# Mutating a minibinder against bacterial lysozyme

The target is a bacterial lysozyme: MAESGSTNAERLLEQLRRDEGAVRDRDGRHAAYRCPAGKLTIGYGHNLEANPLPGMGEGATMVEHEAAKLLERDAELVTGQVLRALPWSITLDFPRFAVLVNMAFNMGIAGLCSFTGTLADVKRGDYAGAARRMRASKWAFQVKERARRLIRQMETGQWQ

The starting binder is: SLFETLVEVMMDTVAAKGKTLSREEAEKLVAPIAEALKYGPPKDPEKRKKVKESKEIYKKLLEN

Predicted structure:
Amino acid sequence: MAESGSTNAERLLEQLRRDEGAVRDRDGRHAAYRCPAGKLTIGYGHNLEANPLPGMGEGATMVEHEAAKLLERDAELVTGQVLRALPWSITLDFPRFAVLVNMAFNMGIAGLCSFTGTLADVKRGDYAGAARRMRASKWAFQVKERARRLIRQMETGQWQ
Amino acid sequence: SLFETLVEVMMDTVAAKGKTLSREEAEKLVAPIAEALKYGPPKDPEKRKKVKESKEIYKKLLEN
């Protein structure tokens, strides 16, 4: 449902906000927290240990528009990482390209690149094959609902 | 910016293939691609055609 007011960038950011979630204080501000991997995190999945922000540590907060802007920056960075590591991905339809970006956002670019069989299938247009490999991965069992949506998106080429 | 990121990526990936793409050439290829990545397929048929053409040019530069 990519209507006149909804861009590819907006759809990707919407999916990332849904998939990364947020931890908020009682005033509705984003509050720093420890992710399941133990990393200091704020906003929509921003790893403060990997990508420090000035003055942002334990106890840090930020308002919604700051978190939204930070996510835009992070998504742009990850998009560049995907295109640099997988230049052929520029030819994909955007919903399938967004699957690769979401996965890289989740597991890091090195993690995405370790999916060699999946990526080979995507490169040659075998999206059903790519979806099967994604479904069989440890990653899919670990992130469950996120993986199910991304697998359907890879398989169908439709936003999920 | 996404535009500048893509310009660098395009120049670097083409250089890795032993070819040369000037910054001016990269900027011309990137402009329609970056717009389409950000805003989606343009409604104007001529702009859609330019996106396709720019992607094809880049794809061919990455081939042997």

Every structure and effect described here comes from a computed prediction of the complex, not from measurement.

## 1. Val9Asp

The prediction classes Val9Asp as strongly affinity-reducing. Val9, on the binder's first helix, rests against Leu83 and Arg84 of the target, and with aspartate there the model cannot place the binder reliably. A carboxylate might seem a good partner for the arginine, but the cost of stripping its water beside a leucine probably dominates. The starting design remains the baseline.

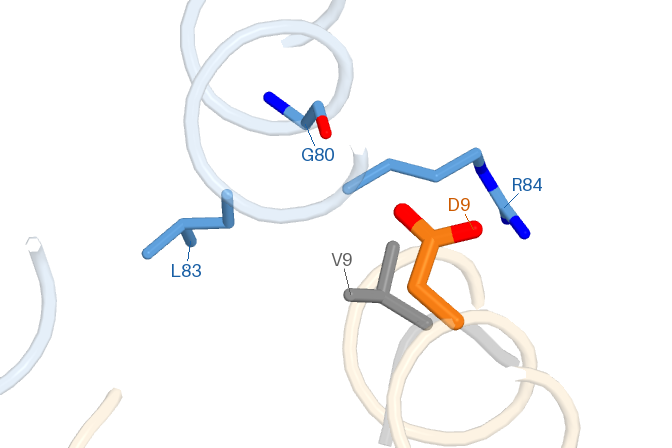
Val9Asp laid onto the earlier pose, with the old side chain in gray, the new one in orange and target residues Gly80, Leu83 and Arg84 in blue. Each close-up shows one of several predicted models, with close polar atoms joined by dashes; the text follows the consensus of the predictions, so the two can differ.

## 2. Leu37Gln

In the binder's second helix, Leu37Gln leaves predicted affinity about where it was. The leucine lies against the target's Phe94 and Phe97. Glutamine keeps Phe94, trades Phe97 for Ile90 and hydrogen bonds through its backbone to target Asn8. Elsewhere, binder Leu6, Tyr58 and Leu62 gain contacts while Leu2 leaves target Glu76. The gains and losses may simply cancel, and the mutation is not kept.

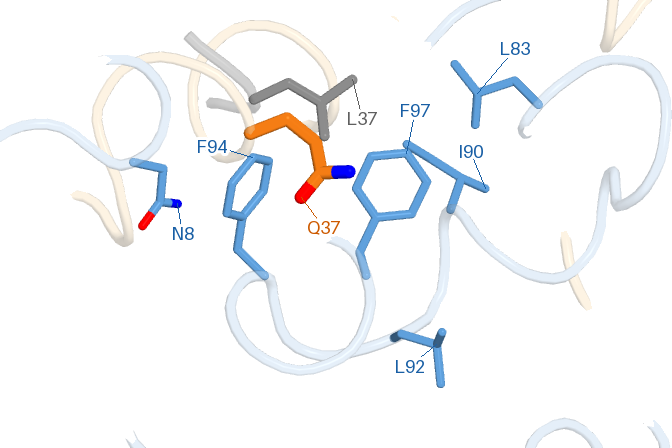
Leu37Gln among target residues Asn8, Ile90, Phe94 and Phe97.

## 3. Thr13Ser

According to the model, Thr13Ser probably enhances recognition of the target. Both side chains sit against target Pro87, so the differences lie elsewhere: binder Leu6 reaches target Ile90, binder Val9 reaches Pro87, and binder Lys55 bonds to the backbone of target Leu92. Binder Leu2 again parts from target Glu76. Removing a methyl group may let the first helix settle a little differently. Ser13 joins the baseline.

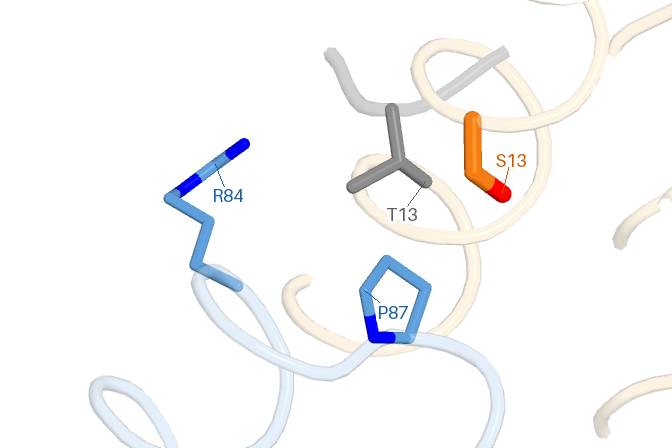
Thr13Ser beside target Arg84 and Pro87.

## 4. Ala36Tyr

With Ala36Tyr, predicted binding is weakened relative to the baseline. This second-helix position keeps its backbone hydrogen bond to target Asn8, and the tyrosine both leans on target Phe94 and bonds to its backbone. Next door, however, binder Leu37 loses target Phe97. The ring may make its contacts at the expense of its neighbour's fit, and alanine stays.

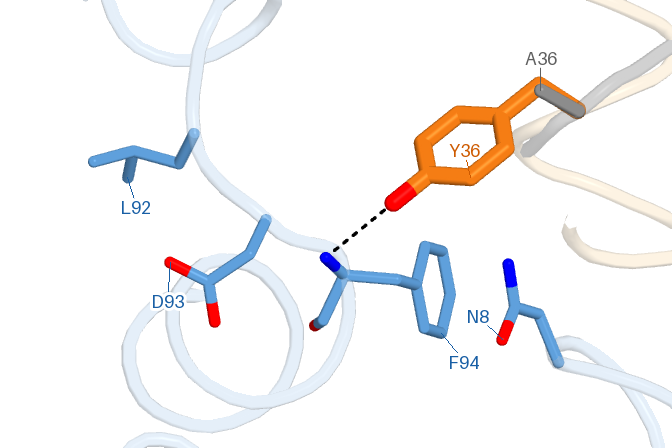
Ala36Tyr with target Asn8, Leu92, Asp93 and Phe94.

## 5. Tyr58Leu

Tyr58Leu comes out of the calculation as affinity-reducing. In the baseline, this third-helix tyrosine spans target Pro87 and Ile90, whereas leucine reaches only Ile90. Binder Met10 picks up both target residues, but binder Leu62 loses target Trp88. Hydrophobicity alone seems insufficient here, perhaps because a branched side chain lacks the reach and flat face of the ring. Tyrosine is retained.

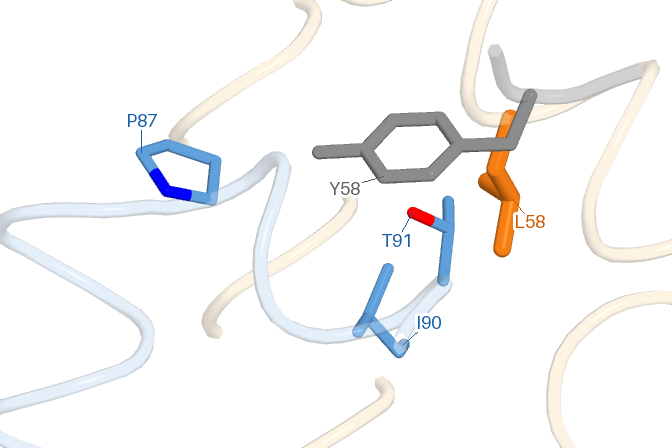
Tyr58Leu facing target Pro87, Ile90 and Thr91.

## 6. Lys55Gln

Within the binder's third helix, Lys55Gln decreases modelled affinity. Lysine lies along target Thr91 and donates a hydrogen bond to the backbone of target Leu92. Glutamine still touches Thr91 but bonds to the backbone of target Ile90 instead. The shorter, neutral amide appears to be a poor substitute for a long chain ending in a charged donor, and the baseline is unchanged.

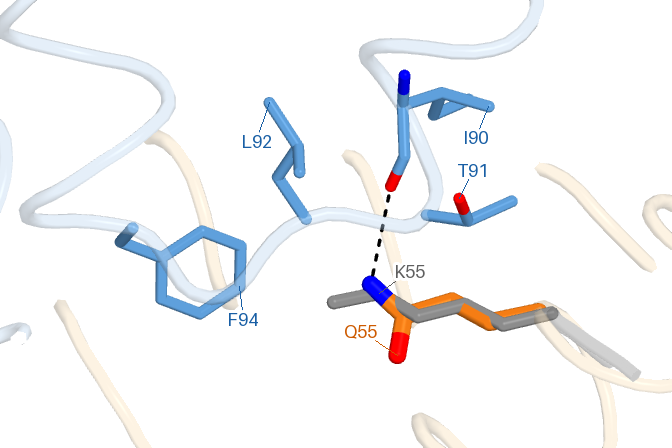
Lys55Gln near target Ile90, Thr91 and Leu92.

## 7. Leu6Gln

The model suggests that Leu6Gln impairs recognition. From the first helix, leucine covers target Leu83 and Ile90, while glutamine holds only Ile90. New hydrogen bonds from binder Leu37 to target Asn8 and from binder Tyr58 to target Pro87 do not make up the difference. In this baseline, nonpolar cover for Leu83 seems to matter, and Leu6 stays.

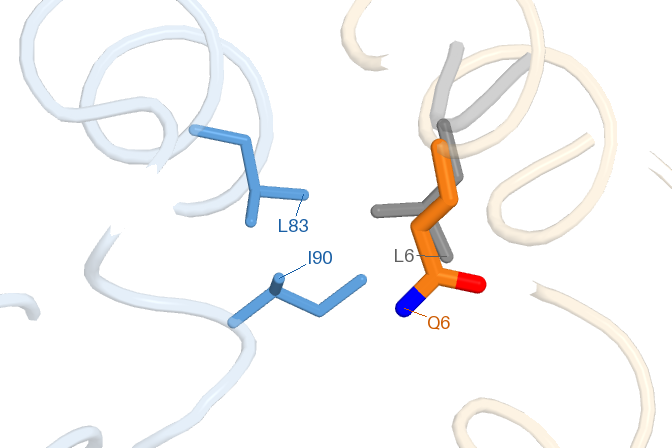
Leu6Gln opposite target Leu83 and Ile90.

## 8. Lys55Leu

For Lys55Leu, the computed call is weaker binding than the baseline. Leucine only grazes target Ile90 and Thr91, and its side chain cannot replace the hydrogen bond to target Leu92. Since a polar and a nonpolar replacement both fall short, lysine's advantage plausibly lies in combining length with a terminal donor. It is kept.

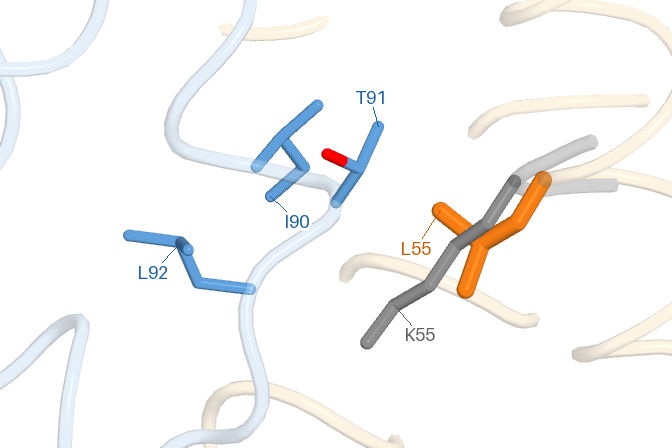
Lys55Leu alongside target Ile90, Thr91 and Leu92.

## 9. Tyr58Arg

Tyr58Arg is predicted to be strongly affinity-reducing. Where tyrosine covers target Pro87 and Ile90, the arginine variant has no trustworthy bound arrangement, so there are no new contacts to read. A flexible, charged side chain is presumably a poor match for this nonpolar surface. The mutation is dropped.

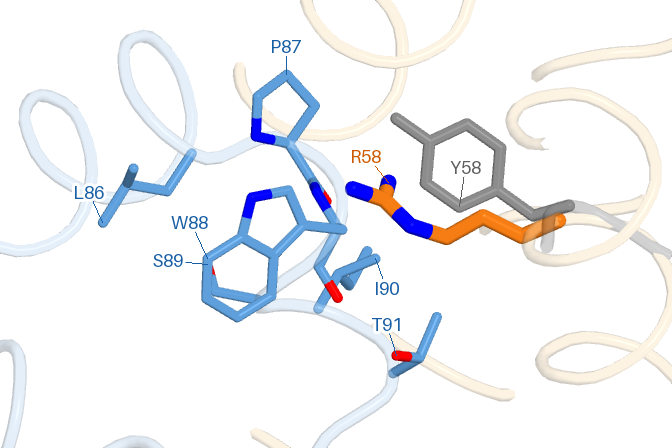
Tyr58Arg superposed on the earlier pose, with the target stretch from Leu86 to Thr91.

## 10. Thr5Ser

In the binder's first helix, Thr5Ser sharply decreases predicted affinity. Threonine merely brushes target Gly80, and serine makes no lasting contact, so the contacts do not explain a loss this large. The same chemical change that helps at position 13 is costly here, a reminder that conservative mutations depend on their setting. Thr5 remains.

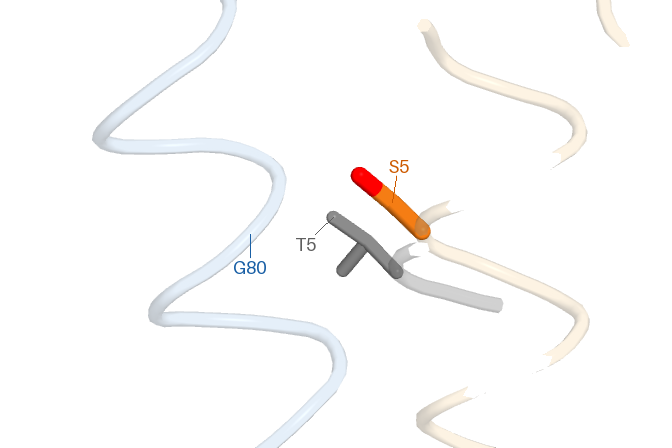
Thr5Ser near target Gly80.

## 11. Tyr58Phe

Per the model, Tyr58Phe probably impairs recognition. Phenylalanine preserves the packing against target Pro87 and Ile90, and binder Leu2 even regains its backbone hydrogen bond to target Glu76. The comparison points to the missing hydroxyl, although Tyr58 shows no hydrogen bond to the target in this baseline, which leaves the reason uncertain. Tyrosine again stays.

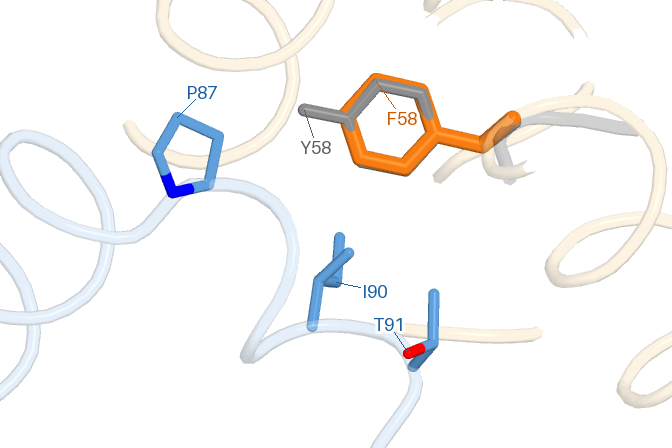
Tyr58Phe against target Pro87, Ile90 and Thr91.

## 12. Glu8Phe

With Glu8Phe, predicted binding is improved relative to the baseline. The first-helix glutamate only skims target Arg84, and phenylalanine has no persistent partner on the target. The changes are remote: binder Tyr58 gains a hydrogen bond to the backbone of target Pro87 and contact with Thr91, while binder Lys38 loses its backbone bond to target Ala9. The benefit is probably indirect, perhaps through how the helices sit together. Phe8 is carried forward with Ser13.

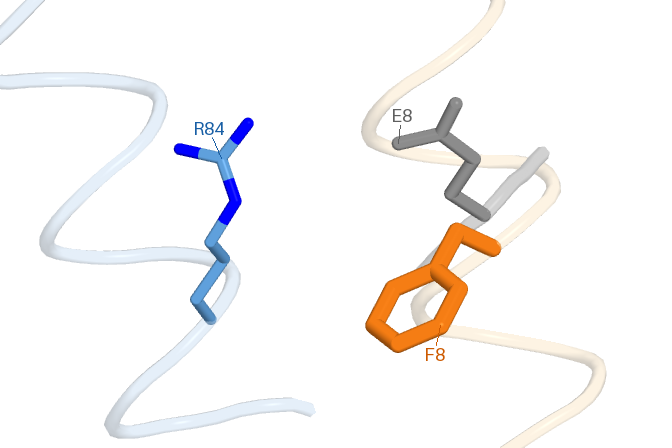
Glu8Phe with target Arg84.

## 13. Tyr39Gln

The prediction classes Tyr39Gln as roughly affinity-neutral. This second-helix tyrosine makes only glancing contact with target Thr7 and Asn8, and glutamine does likewise with Thr7. Binder Leu37 loses target Phe97 at little apparent cost, so that loss alone may not explain round 4. Position 39 looks peripheral, and the baseline keeps its tyrosine.

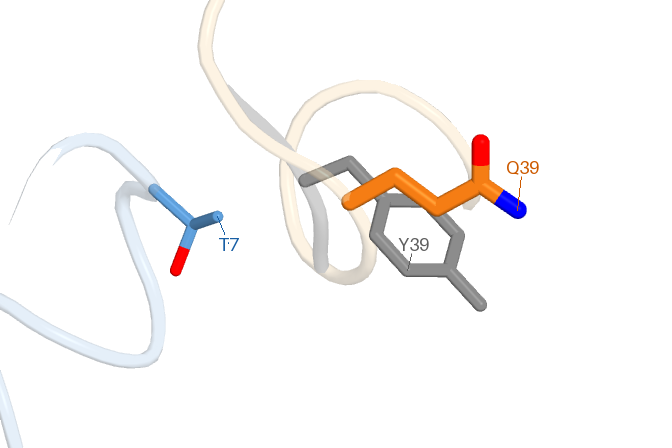
Tyr39Gln next to target Thr7.

## 14. Leu37Trp

Within the binder, Leu37Trp greatly increases predicted affinity. Tryptophan retains leucine's contacts with target Ile90, Phe94 and Phe97 and extends to Leu83. It also hydrogen bonds to the backbone of target Leu92 and, through its own backbone, to target Asn8. An indole seems well suited to this site, offering a broad nonpolar face together with an NH for a backbone carbonyl.

The surroundings adjust as well. Binder Val9 shifts its reach from target Arg84 to Ile90, and binder Lys38 engages target Thr7 and the backbone of Asn8. Binder Ala36 and Lys55 give up their bonds to Asn8 and Leu92, respectively, the same partners that tryptophan now takes. Trp37 enters the baseline.

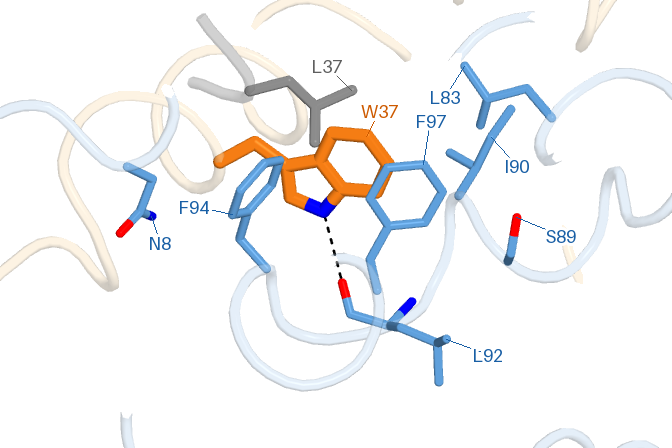
Leu37Trp among target Asn8, Leu83, Ile90, Leu92, Phe94 and Phe97.

## 15. Tyr58Met

In the model, Tyr58Met probably impairs recognition. Tyrosine now lies across target Pro87, Ile90 and Thr91 and bonds to the Pro87 backbone, whereas methionine scarcely reaches Thr91. Binder Leu62 moves from target Trp88 to Pro87, and binder Val9 loses Ile90. A flexible nonpolar chain apparently replaces neither the ring nor its hydroxyl, and the mutation is not kept.

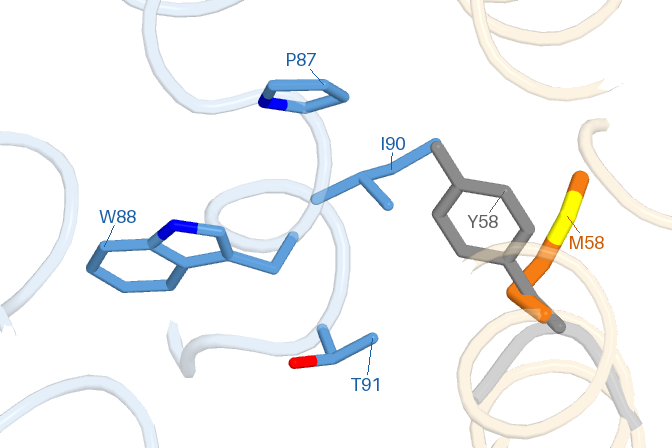
Tyr58Met with target Pro87, Trp88, Ile90 and Thr91.

## 16. Ile33Tyr

For Ile33Tyr, computed binding is far weaker than the baseline. The second-helix isoleucine sits on target Ile90, while tyrosine makes only marginal contact with Ile90 and Thr91. Binder Tyr58 loses both its packing and its hydrogen bond at target Pro87, and binder Val9 loses Ile90, although binder Phe8 gains target Arg84. The larger ring probably disturbs the side chains gathered around Ile90. Isoleucine stays.

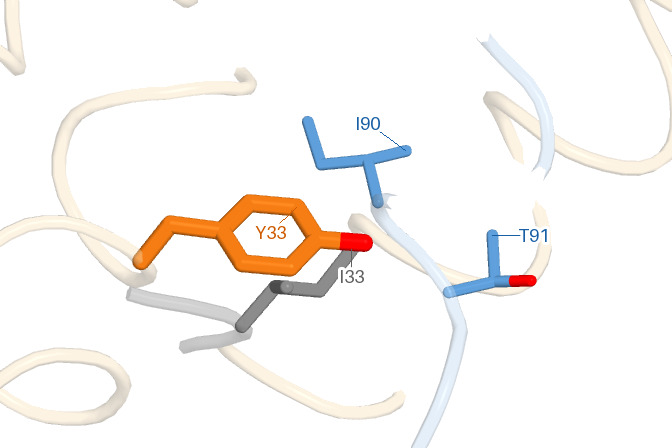
Ile33Tyr beside target Ile90 and Thr91.

## 17. Leu6Gln

On the present baseline, Leu6Gln is predicted to be about affinity-neutral. Leucine's packing against target Leu83 and Ile90 fades to light contact, while binder Val9 regains target Arg84 and binder Lys38 loses target Thr7. The same mutation is harmful in round 7. Binder Trp37 now also covers Leu83 and may make Leu6 less important, but Phe8 has arrived since then too, so the cause is not isolated. Leucine is retained.

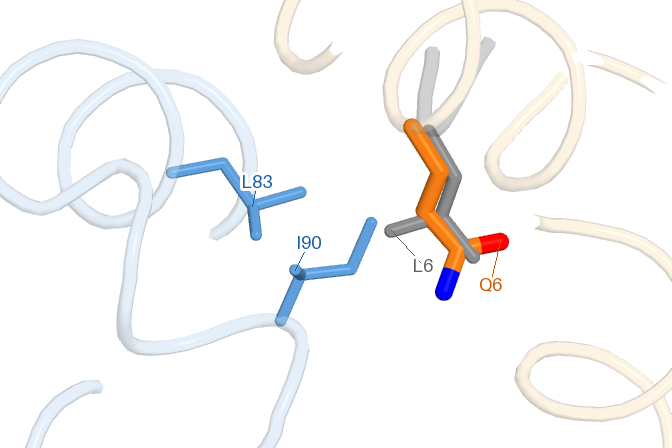
Leu6Gln with target Leu83 and Ile90.

## 18. Tyr58Asp

In the binder's third helix, Tyr58Asp greatly decreases expected affinity. Aspartate gives up tyrosine's hold on target Pro87 and Thr91 and hardly meets Ile90, which binder Val9 and Ile33 also lose. A short carboxylate can neither cover this surface nor donate to a backbone carbonyl. With arginine also faring very badly, charge of either sign seems unwelcome here, and the baseline stands.

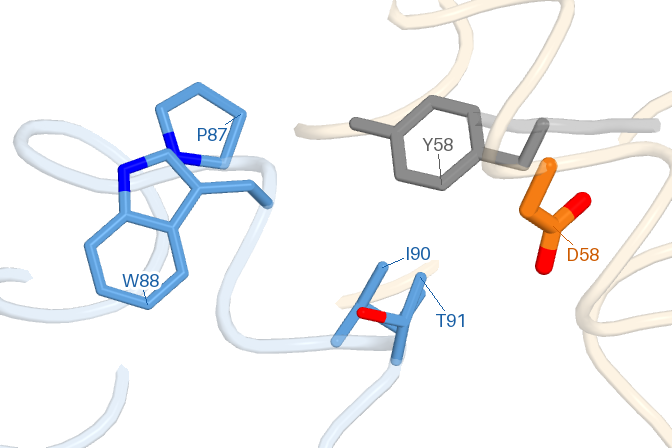
Tyr58Asp facing target Pro87, Trp88, Ile90 and Thr91.

## What the target asks of a binder

The best design combines Glu8Phe, Thr13Ser and Leu37Trp. Its interface is modelled with confidence, and its predicted binding is far better than that of the starting design.

Its sequence is: SLFETLVFVMMDSVAAKGKTLSREEAEKLVAPIAEAWKYGPPKDPEKRKKVKESKEIYKKLLEN

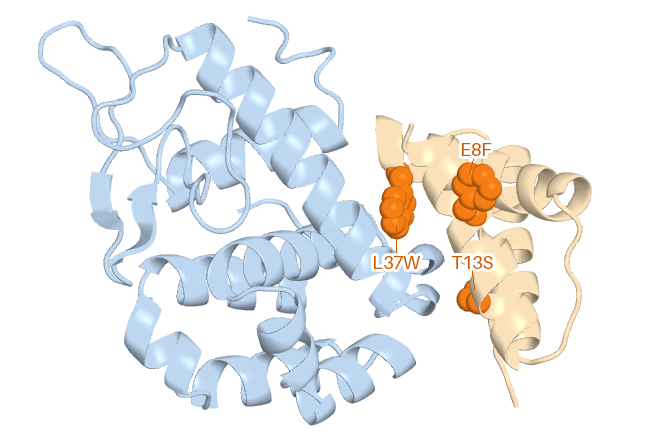
The final complex, with the target in pale blue, the binder in pale orange and the side chains from Glu8Phe, Thr13Ser and Leu37Trp as orange spheres.

The predictions favor a binder that covers the target's nonpolar patch of Leu83, Pro87, Ile90, Phe94 and Phe97 while hydrogen bonding to the backbone nearby. Two aromatic residues on the binder do both jobs. Tryptophan at 37 gives the largest gain, spanning much of the patch and bonding to target Leu92. Tyrosine at 58 covers target Pro87, Ile90 and Thr91 and outperforms every replacement tried, including phenylalanine.

Around them, the model favors aliphatic side chains, with binder Val9, Ile33 and Leu6 converging on target Ile90, although position 6 tolerates glutamine in the final background. It prefers a small serine at 13 and lysine over glutamine or leucine at 55, the latter tested only before Trp37 takes over the bond to target Leu92. Binder Thr5 and Phe8 are also favored, for reasons their direct contacts do not reveal, while position 39 accepts glutamine.

The predictions argue against aspartate at 9, either charge at 58, a bulky tyrosine at 33 or 36, and serine at 5. Added bulk at the interface is favored where it extends nonpolar cover and leaves the neighbouring side chains well seated.